User: The target is a YchJ family protein from the Alteromonas/Salinimonas group: MRCYCCSSLLYADCCEPIVDKHEAASTAEALMRSRFTAYCLQKYQYIVDTYSADERAGLIAEDIAKSAADTRWFALNINETNTAAQTVEFSAFFFEKNKTGKLHETSEFVLENNQWRYRSGTIHNDSGMMKIGRNDPCPCLSNKKFKQCCAQTK

The starting nanobody, numbered sequentially, is: QVQLQESGGGSVQPGGSLTLSCAASGYTSFIETMGWFRQAPGKENEGVAAIDLSDGSTTYADSVKGRFTISRDNAKDTVYLRMNSLKPEDTAIYYCASRRRYILNAPSETYWGQGTQVTVSS

Modelled complex:
Amino acid sequence: MRCYCCSSLLYADCCEPIVDKHEAASTAEALMRSRFTAYCLQKYQYIVDTYSADERAGLIAEDIAKSAADTRWFALNINETNTAAQTVEFSAFFFEKNKTGKLHETSEFVLENNQWRYRSGTIHNDSGMMKIGRNDPCPCLSNKKFKQCCAQTK
Amino acid sequence: QVQLQESGGGSVQPGGSLTLSCAASGYTSFIETMGWFRQAPGKENEGVAAIDLSDGSTTYADSVKGRFTISRDNAKDTVYLRMNSLKPEDTAIYYCASRRRYILNAPSETYWGQGTQVTVSS
């Protein structure tokens, strides 16, 4: 099956080894993709475990689950990676109730004990509820129209 | 990320009225609540009024119920605090605050305005 993170790889060759088999993400981008996949699979302990130690303090998987309860993530676009700054800029797309939205974020990652961890992020001002045209290319990069792809899973 | 711009503070006599406003700009899409806090000289910071942006419900401190009204203009990302029947005890610096919900990576966060002085004296 295609990976949830929209990388064009199969799930077994992309996020599954990292999320389910506990392999270390090789890059900040791979960690970002694995965290997005974990949200799609409701694997919230993985989200807690992959925050940096400072950001993880006091956070439990139930807190993440409560915040995510009304949101279904369906597509991820990696806009840019910066290896020197250890950042990943992405657009993540979601359904919330009967509306579509986008989170556009530049996230900073760090290595802790040679494992990538999420540290912080800046949310860009074009984030929020938005409309995606039925005939627009699907944000999941399937090369299908939205109406024939992710819109059917709404 | 979110900037809050307060206005409307000033000096009035007891029994007077003022309206404070707070305009939110920048990234505002995931703000779940907006409200007002105040700090009088020598006192702790006190919540005054809040409005839930999802359903419009409001809350008030007991000390201001019936005298103060919080409202919003969704088109302008602006909330207002109408303050009637002002008393010397209402003298304080009033702060606008907004709270962003937890969204994907980013934790919940509270943003604060710079504060605006309200003085009630004869």
């Amino acid at each position: 099956m295609r990976c949830y993170c929209c990388s064009s790889l199969l799930y077994a060759d992309c996020c599954e080894p990292i999320v389910d088999k506990h392999e270390a993400a090789s890059t900040a981008e791979a960690l970002m993709r694995s965290r997005f996949t974990a949200y799609c699979l409701q694997k919230y302990q993985y989200i807690v475990d992959t925050y940096s130690a400072d950001e993880r303090a006091g956070l439990i998987a139930e807190d993440i689950a409560k915040s995510a309860a009304d949101t279904r993530w369906f597509a991820l676009n990696i806009n840019e990676t910066n290896t020197a700054a250890q950042t990943v800029e992405f657009s993540a797309f979601f359904f919330e109730k009967n509306k579509t939205g986008k989170l556009h974020e530049t996230s900073e990652f760090v290595l802790e004990n040679n494992q990538w961890r999420y540290r912080s992020g800046t949310i860009h001002n074009d984030s929020g509820m938005m409309k995606i045209g039925r005939n627009d290319p699907c944000p999941c990069l399937s090369n299908k129209k939205f109406k024939q792809c992710c819109a059917q899973t709404k | 990320q979110v900037q809050l711009q307060e206005s409307g503070g000033g000096s009035v006599q007891p029994g007077g009225s003022l309206t404070l406003s707070c305009a939110a700009s920048g990234y505002t899409s995931f703000i779940e609540t907006m409200g007002w806090f105040r700090q009088a000289p020598g006192k702790e910071n006190e919540g005054v009024a809040a409005i839930d942006l999802s359903d419009g419900s409001t809350t008030y401190a007991d000390s201001v119920k019936g005298r103060f009204t919080i409202s919003r203009d969704n088109a302008k990302d602006t909330v207002y605090l109408r303050m009637n029947s002002l008393k010397p005890e209402d003298t304080a610096i009033y702060y606008c605050a907004s709270r962003r919900r937890y969204i994907l990576n980013a934790p919940s966060e509270t943003y604060w305005g710079q504060g605006t002085q309200v003085t009630v004296s004869s």

Reply: Every structure and binding outcome discussed here is predicted by computation, not measured.

User: What happens with binder Arg100 to Lys and Arg101 to Leu? Arg100 rests against target Ile123, and Arg101 forms a salt bridge with target Glu96.

Reply: This mutant ranks worse than the starting design, which remains the template. No reliable binding pose emerges, possibly because leucine cannot pair with Glu96.

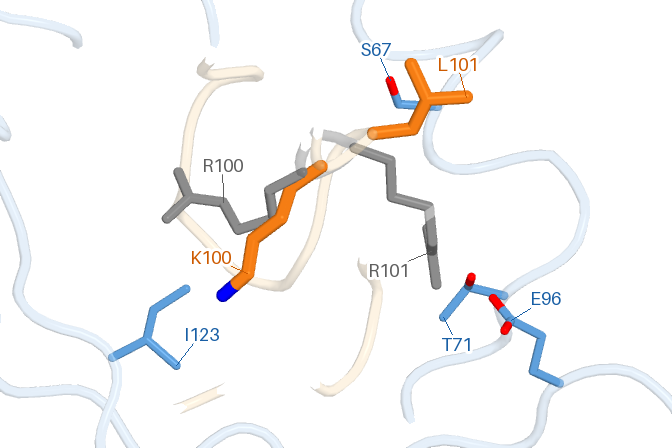
Arg100 to Lys and Arg101 to Leu, laid onto the earlier pose, with old side chains gray, new ones orange, and target Glu96 and Ile123 blue. These views use one predicted model apiece and draw its polar contacts as dashes; the text follows the consensus of the predictions, so the two can differ.

User: And Arg101 to Lys alone, at that same bridge?

Reply: The ranking hardly moves. Lysine also pairs with target Glu96, suggesting that either positive side chain serves.

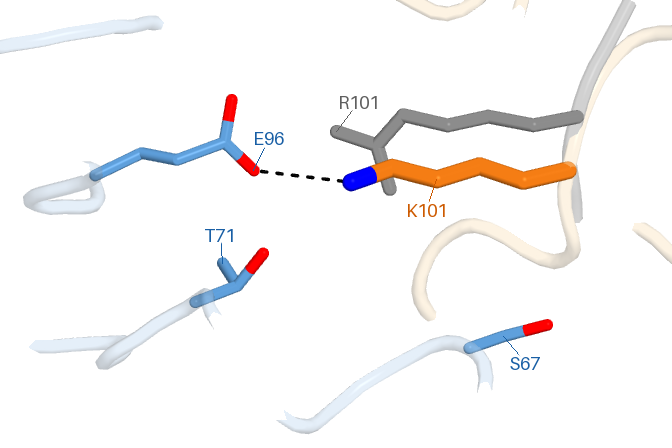
Arg101 to Lys, with target Ser67, Thr71 and Glu96.

User: Binder Ser29 grazes target Ser127 and Gly128. What about Ser29 to Leu?

Reply: It is predicted to be harmless, but is not kept. Leucine lies against target Phe94, Gly128 and Met129 without evident benefit.

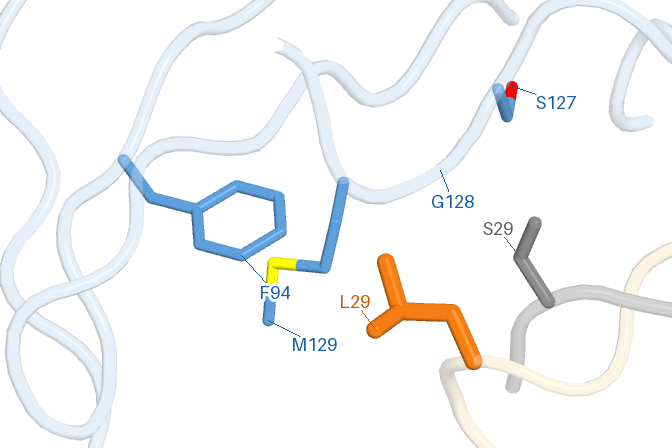
Ser29 to Leu, with target Phe94, Gly128 and Met129.

User: What about Ser29 to Asp with Ser54 to Asp? Binder Ser54 has no stable target contact.

Reply: The pair ranks better and becomes the template. Asp29 meets target Gly128 and Met129, hydrogen bonding to the latter's backbone, while Asp54 forms a salt bridge with target Lys97. Either polar pairing could explain the gain.

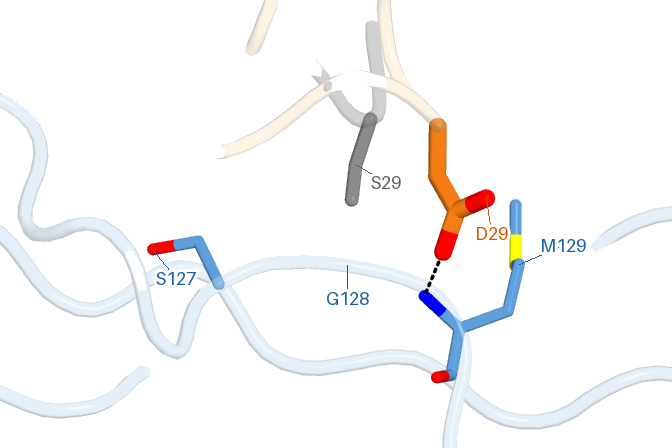
Ser29 to Asp, with target Ser127, Gly128 and Met129.

User: How do Ile103 to Phe and Leu104 to Asn fare? Both old residues touch target Trp73 and Leu103, and Leu104 also reaches target Tyr39 and Phe90.

Reply: The mutant ranks far worse, with no dependable pose. Polar asparagine probably suits this hydrophobic patch poorly, and phenylalanine may crowd it.

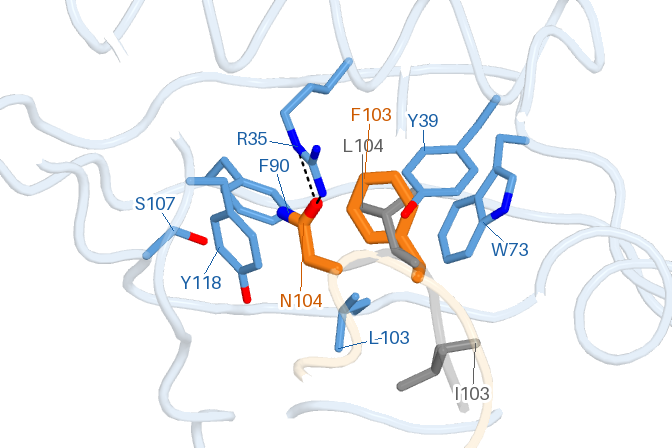
Ile103 to Phe and Leu104 to Asn, with target Tyr39, Trp73 and Phe90.

User: And Tyr102 to Phe with Asn105 to Ile? Tyr102 hydrogen bonds to target Tyr39 and Tyr51, and Asn105 to target Arg35.

Reply: Together they are predicted to be very harmful. The binder cannot be placed confidently, perhaps because neither new side chain can hydrogen bond.

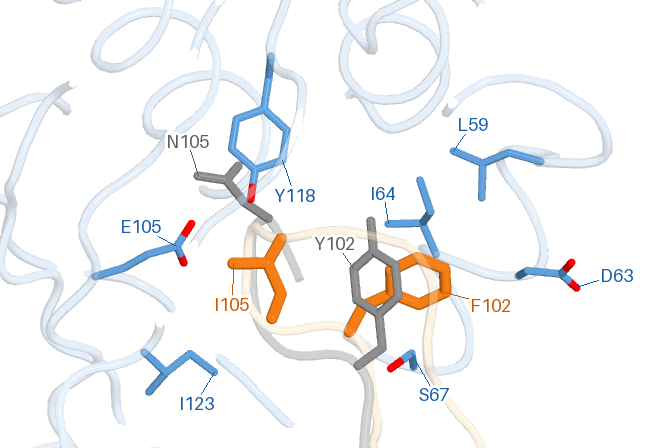
Tyr102 to Phe and Asn105 to Ile, with target Ile64, Ser67 and Tyr118.

User: What about Asp29 to Phe and Ile103 to Arg? Asp29 bonds to the target's Met129 backbone, and Ile103 leans on its Trp73 and Leu103.

Reply: This ranks worse. Phe29 touches target Phe94, Gly128 and Met129 without that bond, and Arg103 only brushes target Tyr39. Losing either the bond or isoleucine's hydrophobic packing could be responsible.

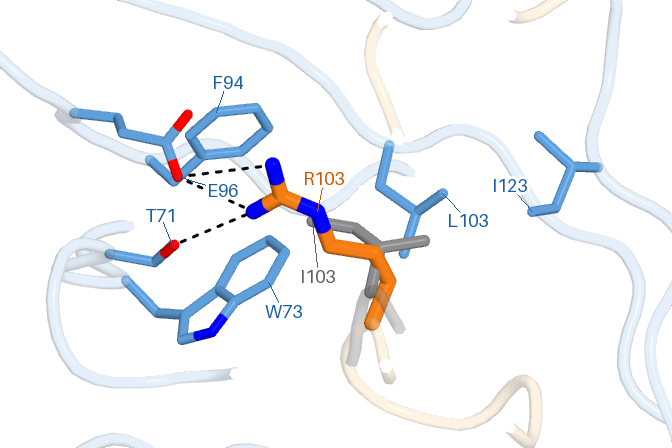
Ile103 to Arg, with target Trp73, Phe94 and Leu103.

User: And Asp29 to Ser with Tyr102 to Phe, where the old residues bond to target Met129, Tyr39 and Tyr51?

Reply: The combination is predicted to be harmful. Ser29 scarcely reaches the target, while Phe102 still contacts target Ile64 and Ser67 but lacks tyrosine's hydroxyl. Missing hydrogen bonds at either position may account for it.

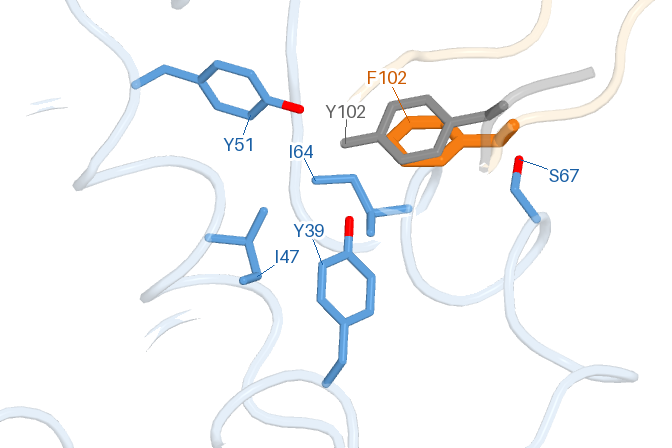
Tyr102 to Phe, with target Tyr39, Tyr51, Ile64 and Ser67.

User: Binder Asp54 pairs with target Lys97, and binder Leu104 sits in the aromatic patch. What of Asp54 to Tyr with Leu104 to Ile?

Reply: That mutant ranks worse. Tyr54 trades the salt bridge for packing against Lys97 and a hydrogen bond to target Glu96. Ile104 stays in the patch but loses a backbone bond to target Tyr39, and binder Tyr102 loses its hydrogen bonds, so isoleucine's branching may shift the loop.

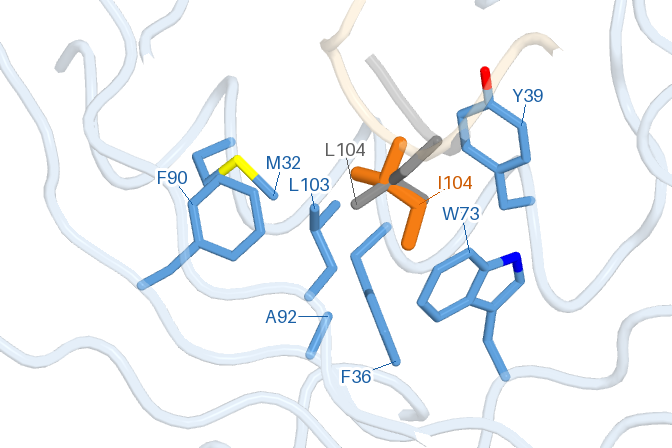
Leu104 to Ile, with target Phe36, Tyr39, Trp73 and Phe90.

User: What about Tyr102 to Arg? The tyrosine bonds to target Tyr39 and Tyr51 and touches Ile64 and Ser67.

Reply: This substitution is predicted to be helpful and joins the template. Arginine keeps those contacts except the Tyr39 bond, so they do not explain the gain.

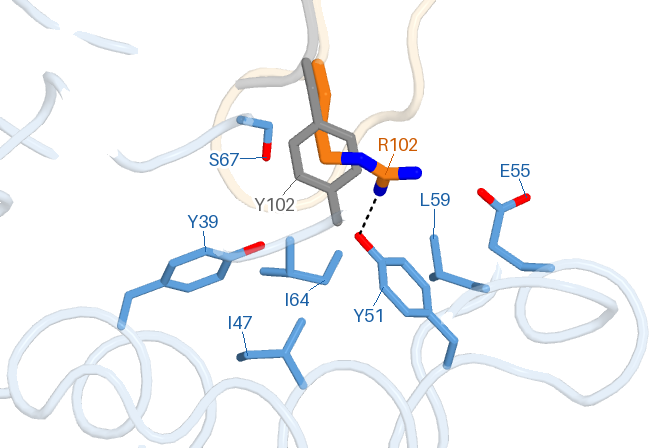
Tyr102 to Arg, with target Tyr51, Ile64 and Ser67.

User: And Gly26 to Gln with Arg101 to Tyr? Gly26 skims target Asn125, and Arg101 pairs with target Glu96.

Reply: The mutant ranks far worse, and its pose is uncertain. As with leucine at 101, the lost positive charge is a plausible cause, though neither substitution appears alone.

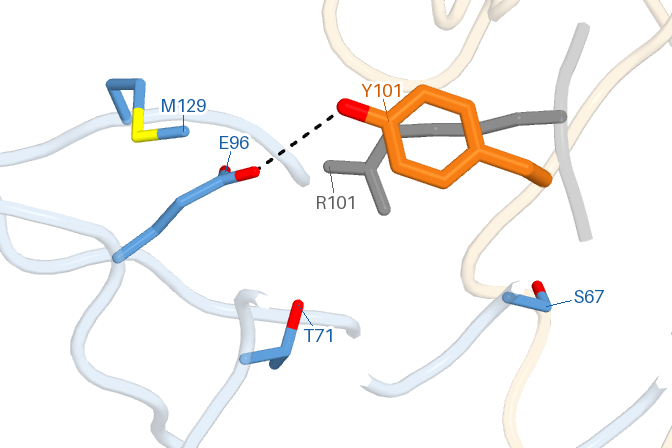
Arg101 to Tyr, with target Thr71 and Glu96.

User: What about Tyr27 to Ser and Leu53 to Thr? Tyr27 lies against target Ile123 and Ser127, while Leu53 has no lasting contact.

Reply: This ranks better, and both carry forward. Ser27 only grazes the target, Thr53 still makes no steady contact, and binder Gln1 gains contact with target Thr122. A smaller residue 27 may let the binder's N-terminus settle, but the two effects cannot be separated.

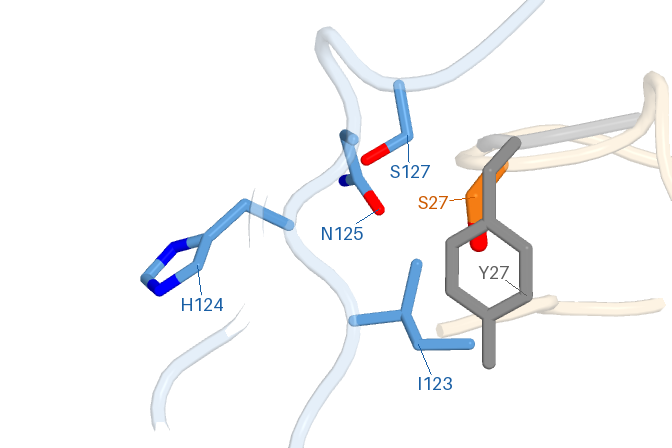
Tyr27 to Ser, with target Ile123, Asn125 and Ser127.

User: And Arg102 to Glu with Leu104 to Met? Arg102 bonds to target Tyr51, and Leu104 fills the aromatic patch.

Reply: The pair is predicted to be very harmful. Methionine preserves leucine's contacts, whereas Glu102 bonds to target Ser67 and loses Tyr51 and Ile64. The bridge to target Lys97 also disappears. Charge reversal is a likely cause, though methionine may contribute.

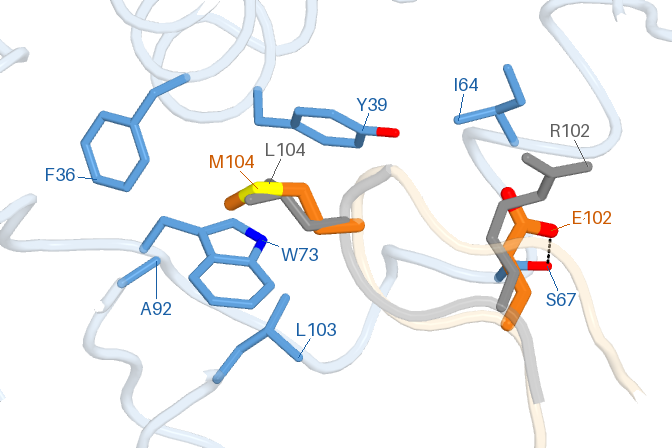
Arg102 to Glu and Leu104 to Met, with target Tyr39, Ser67 and Trp73.

User: What if Leu104 to Met comes with Asn105 to Leu? Asn105 bonds to target Arg35 and, through its own backbone, target Tyr51.

Reply: It ranks far worse. Both new residues pack extensively, but their predecessors' bonds to target Arg35, Tyr39 and Tyr51 vanish. Added packing and new backbone bonds to target Tyr118 apparently cannot compensate.

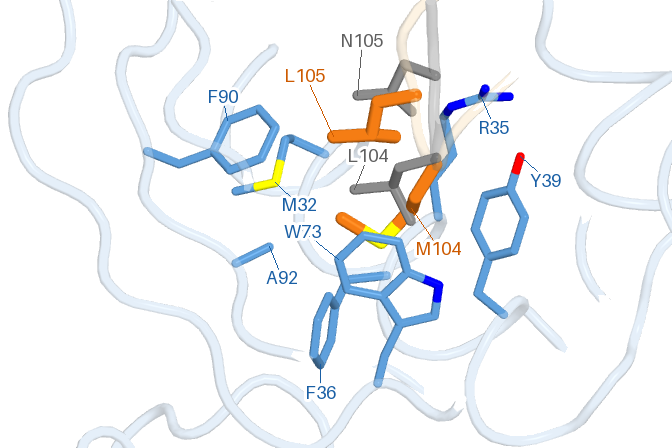
Leu104 to Met and Asn105 to Leu, with target Met32, Arg35 and Tyr39.

User: Binder Ala106 lightly touches target Glu105, Tyr118 and Ile123. What does Ala106 to Arg do?

Reply: It ranks about level, so the template keeps alanine. Arginine bonds to target Tyr118 and the Gly121 backbone, while binder Asn105 loses contact with target Met32. The cost of ordering a long side chain may offset the gains.

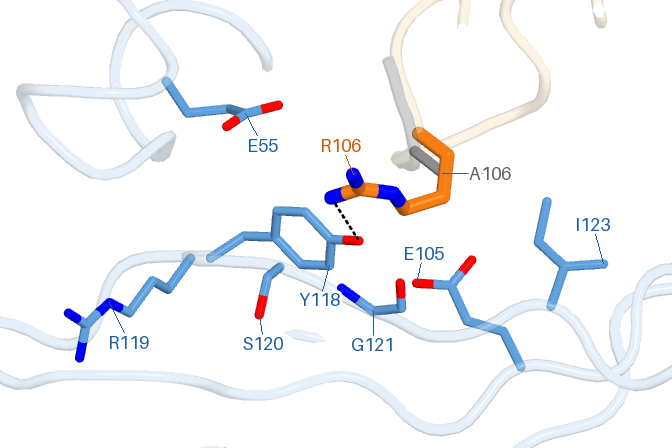
Ala106 to Arg, with target Glu105, Tyr118 and Gly121.

User: And Asp54 to Glu with Arg100 to Val? The old residues contact target Lys97 and Ile123, respectively.

Reply: These are predicted to be harmful. Glu54 keeps the salt bridge, but Val100 has no stable contact, which suggests that valine is too short without ruling out a cost from glutamate.

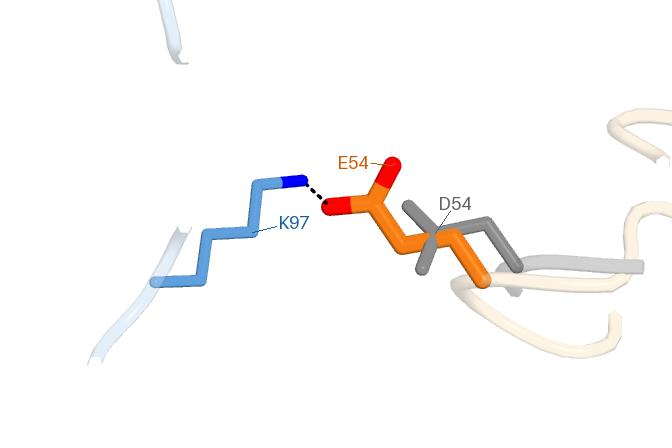
Asp54 to Glu, with target Lys97.

User: What about Gly26 to Tyr, where glycine skims target Asn125?

Reply: The mutant ranks worse. Tyrosine adds no firm contact, and binder Gln1 loses its backbone bonds to target Ile123 and Asn125. Glycine's small size or flexibility probably accommodates the N-terminus.

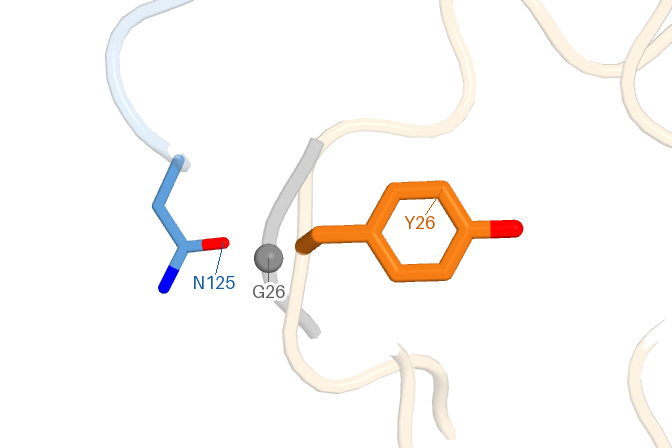
Gly26 to Tyr, with target Asn125.

User: Which design is best overall, and what does this target want?

Reply: The best carries Ser29 to Asp, Ser54 to Asp, Tyr102 to Arg, Tyr27 to Ser and Leu53 to Thr. It ranks far better than the start, with a confident predicted interface: QVQLQESGGGSVQPGGSLTLSCAASGSTDFIETMGWFRQAPGKENEGVAAIDTDDGSTTYADSVKGRFTISRDNAKDTVYLRMNSLKPEDTAIYYCASRRRRILNAPSETYWGQGTQVTVSS

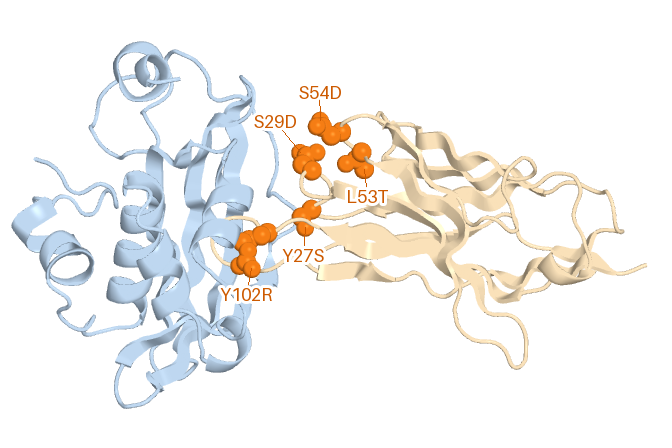
The final complex, with the target pale blue, the binder pale orange and side chains differing from the start as orange spheres.

The predictions favor an interface centered on the binder's CDR3 loop. Hydrophobic Ile103 and Leu104 cover the patch around target Trp73, and polar Asn105 bonds to target Arg35. Before them, Arg100 reaches target Ile123, arginine or lysine at 101 pairs with target Glu96, and Arg102 bonds to target Tyr51.

Around this core, they favor aspartates at binder positions 29 and 54, facing the target's Met129 backbone and Lys97, and small residues at binder positions 26 and 27. They argue against removing the charge at 101, reversing it at 102, making 103 or 104 polar, or making 105 hydrophobic, although these warnings come from paired substitutions. Extra contacts alone, as with binder Leu29 or Arg106, need not improve predicted binding.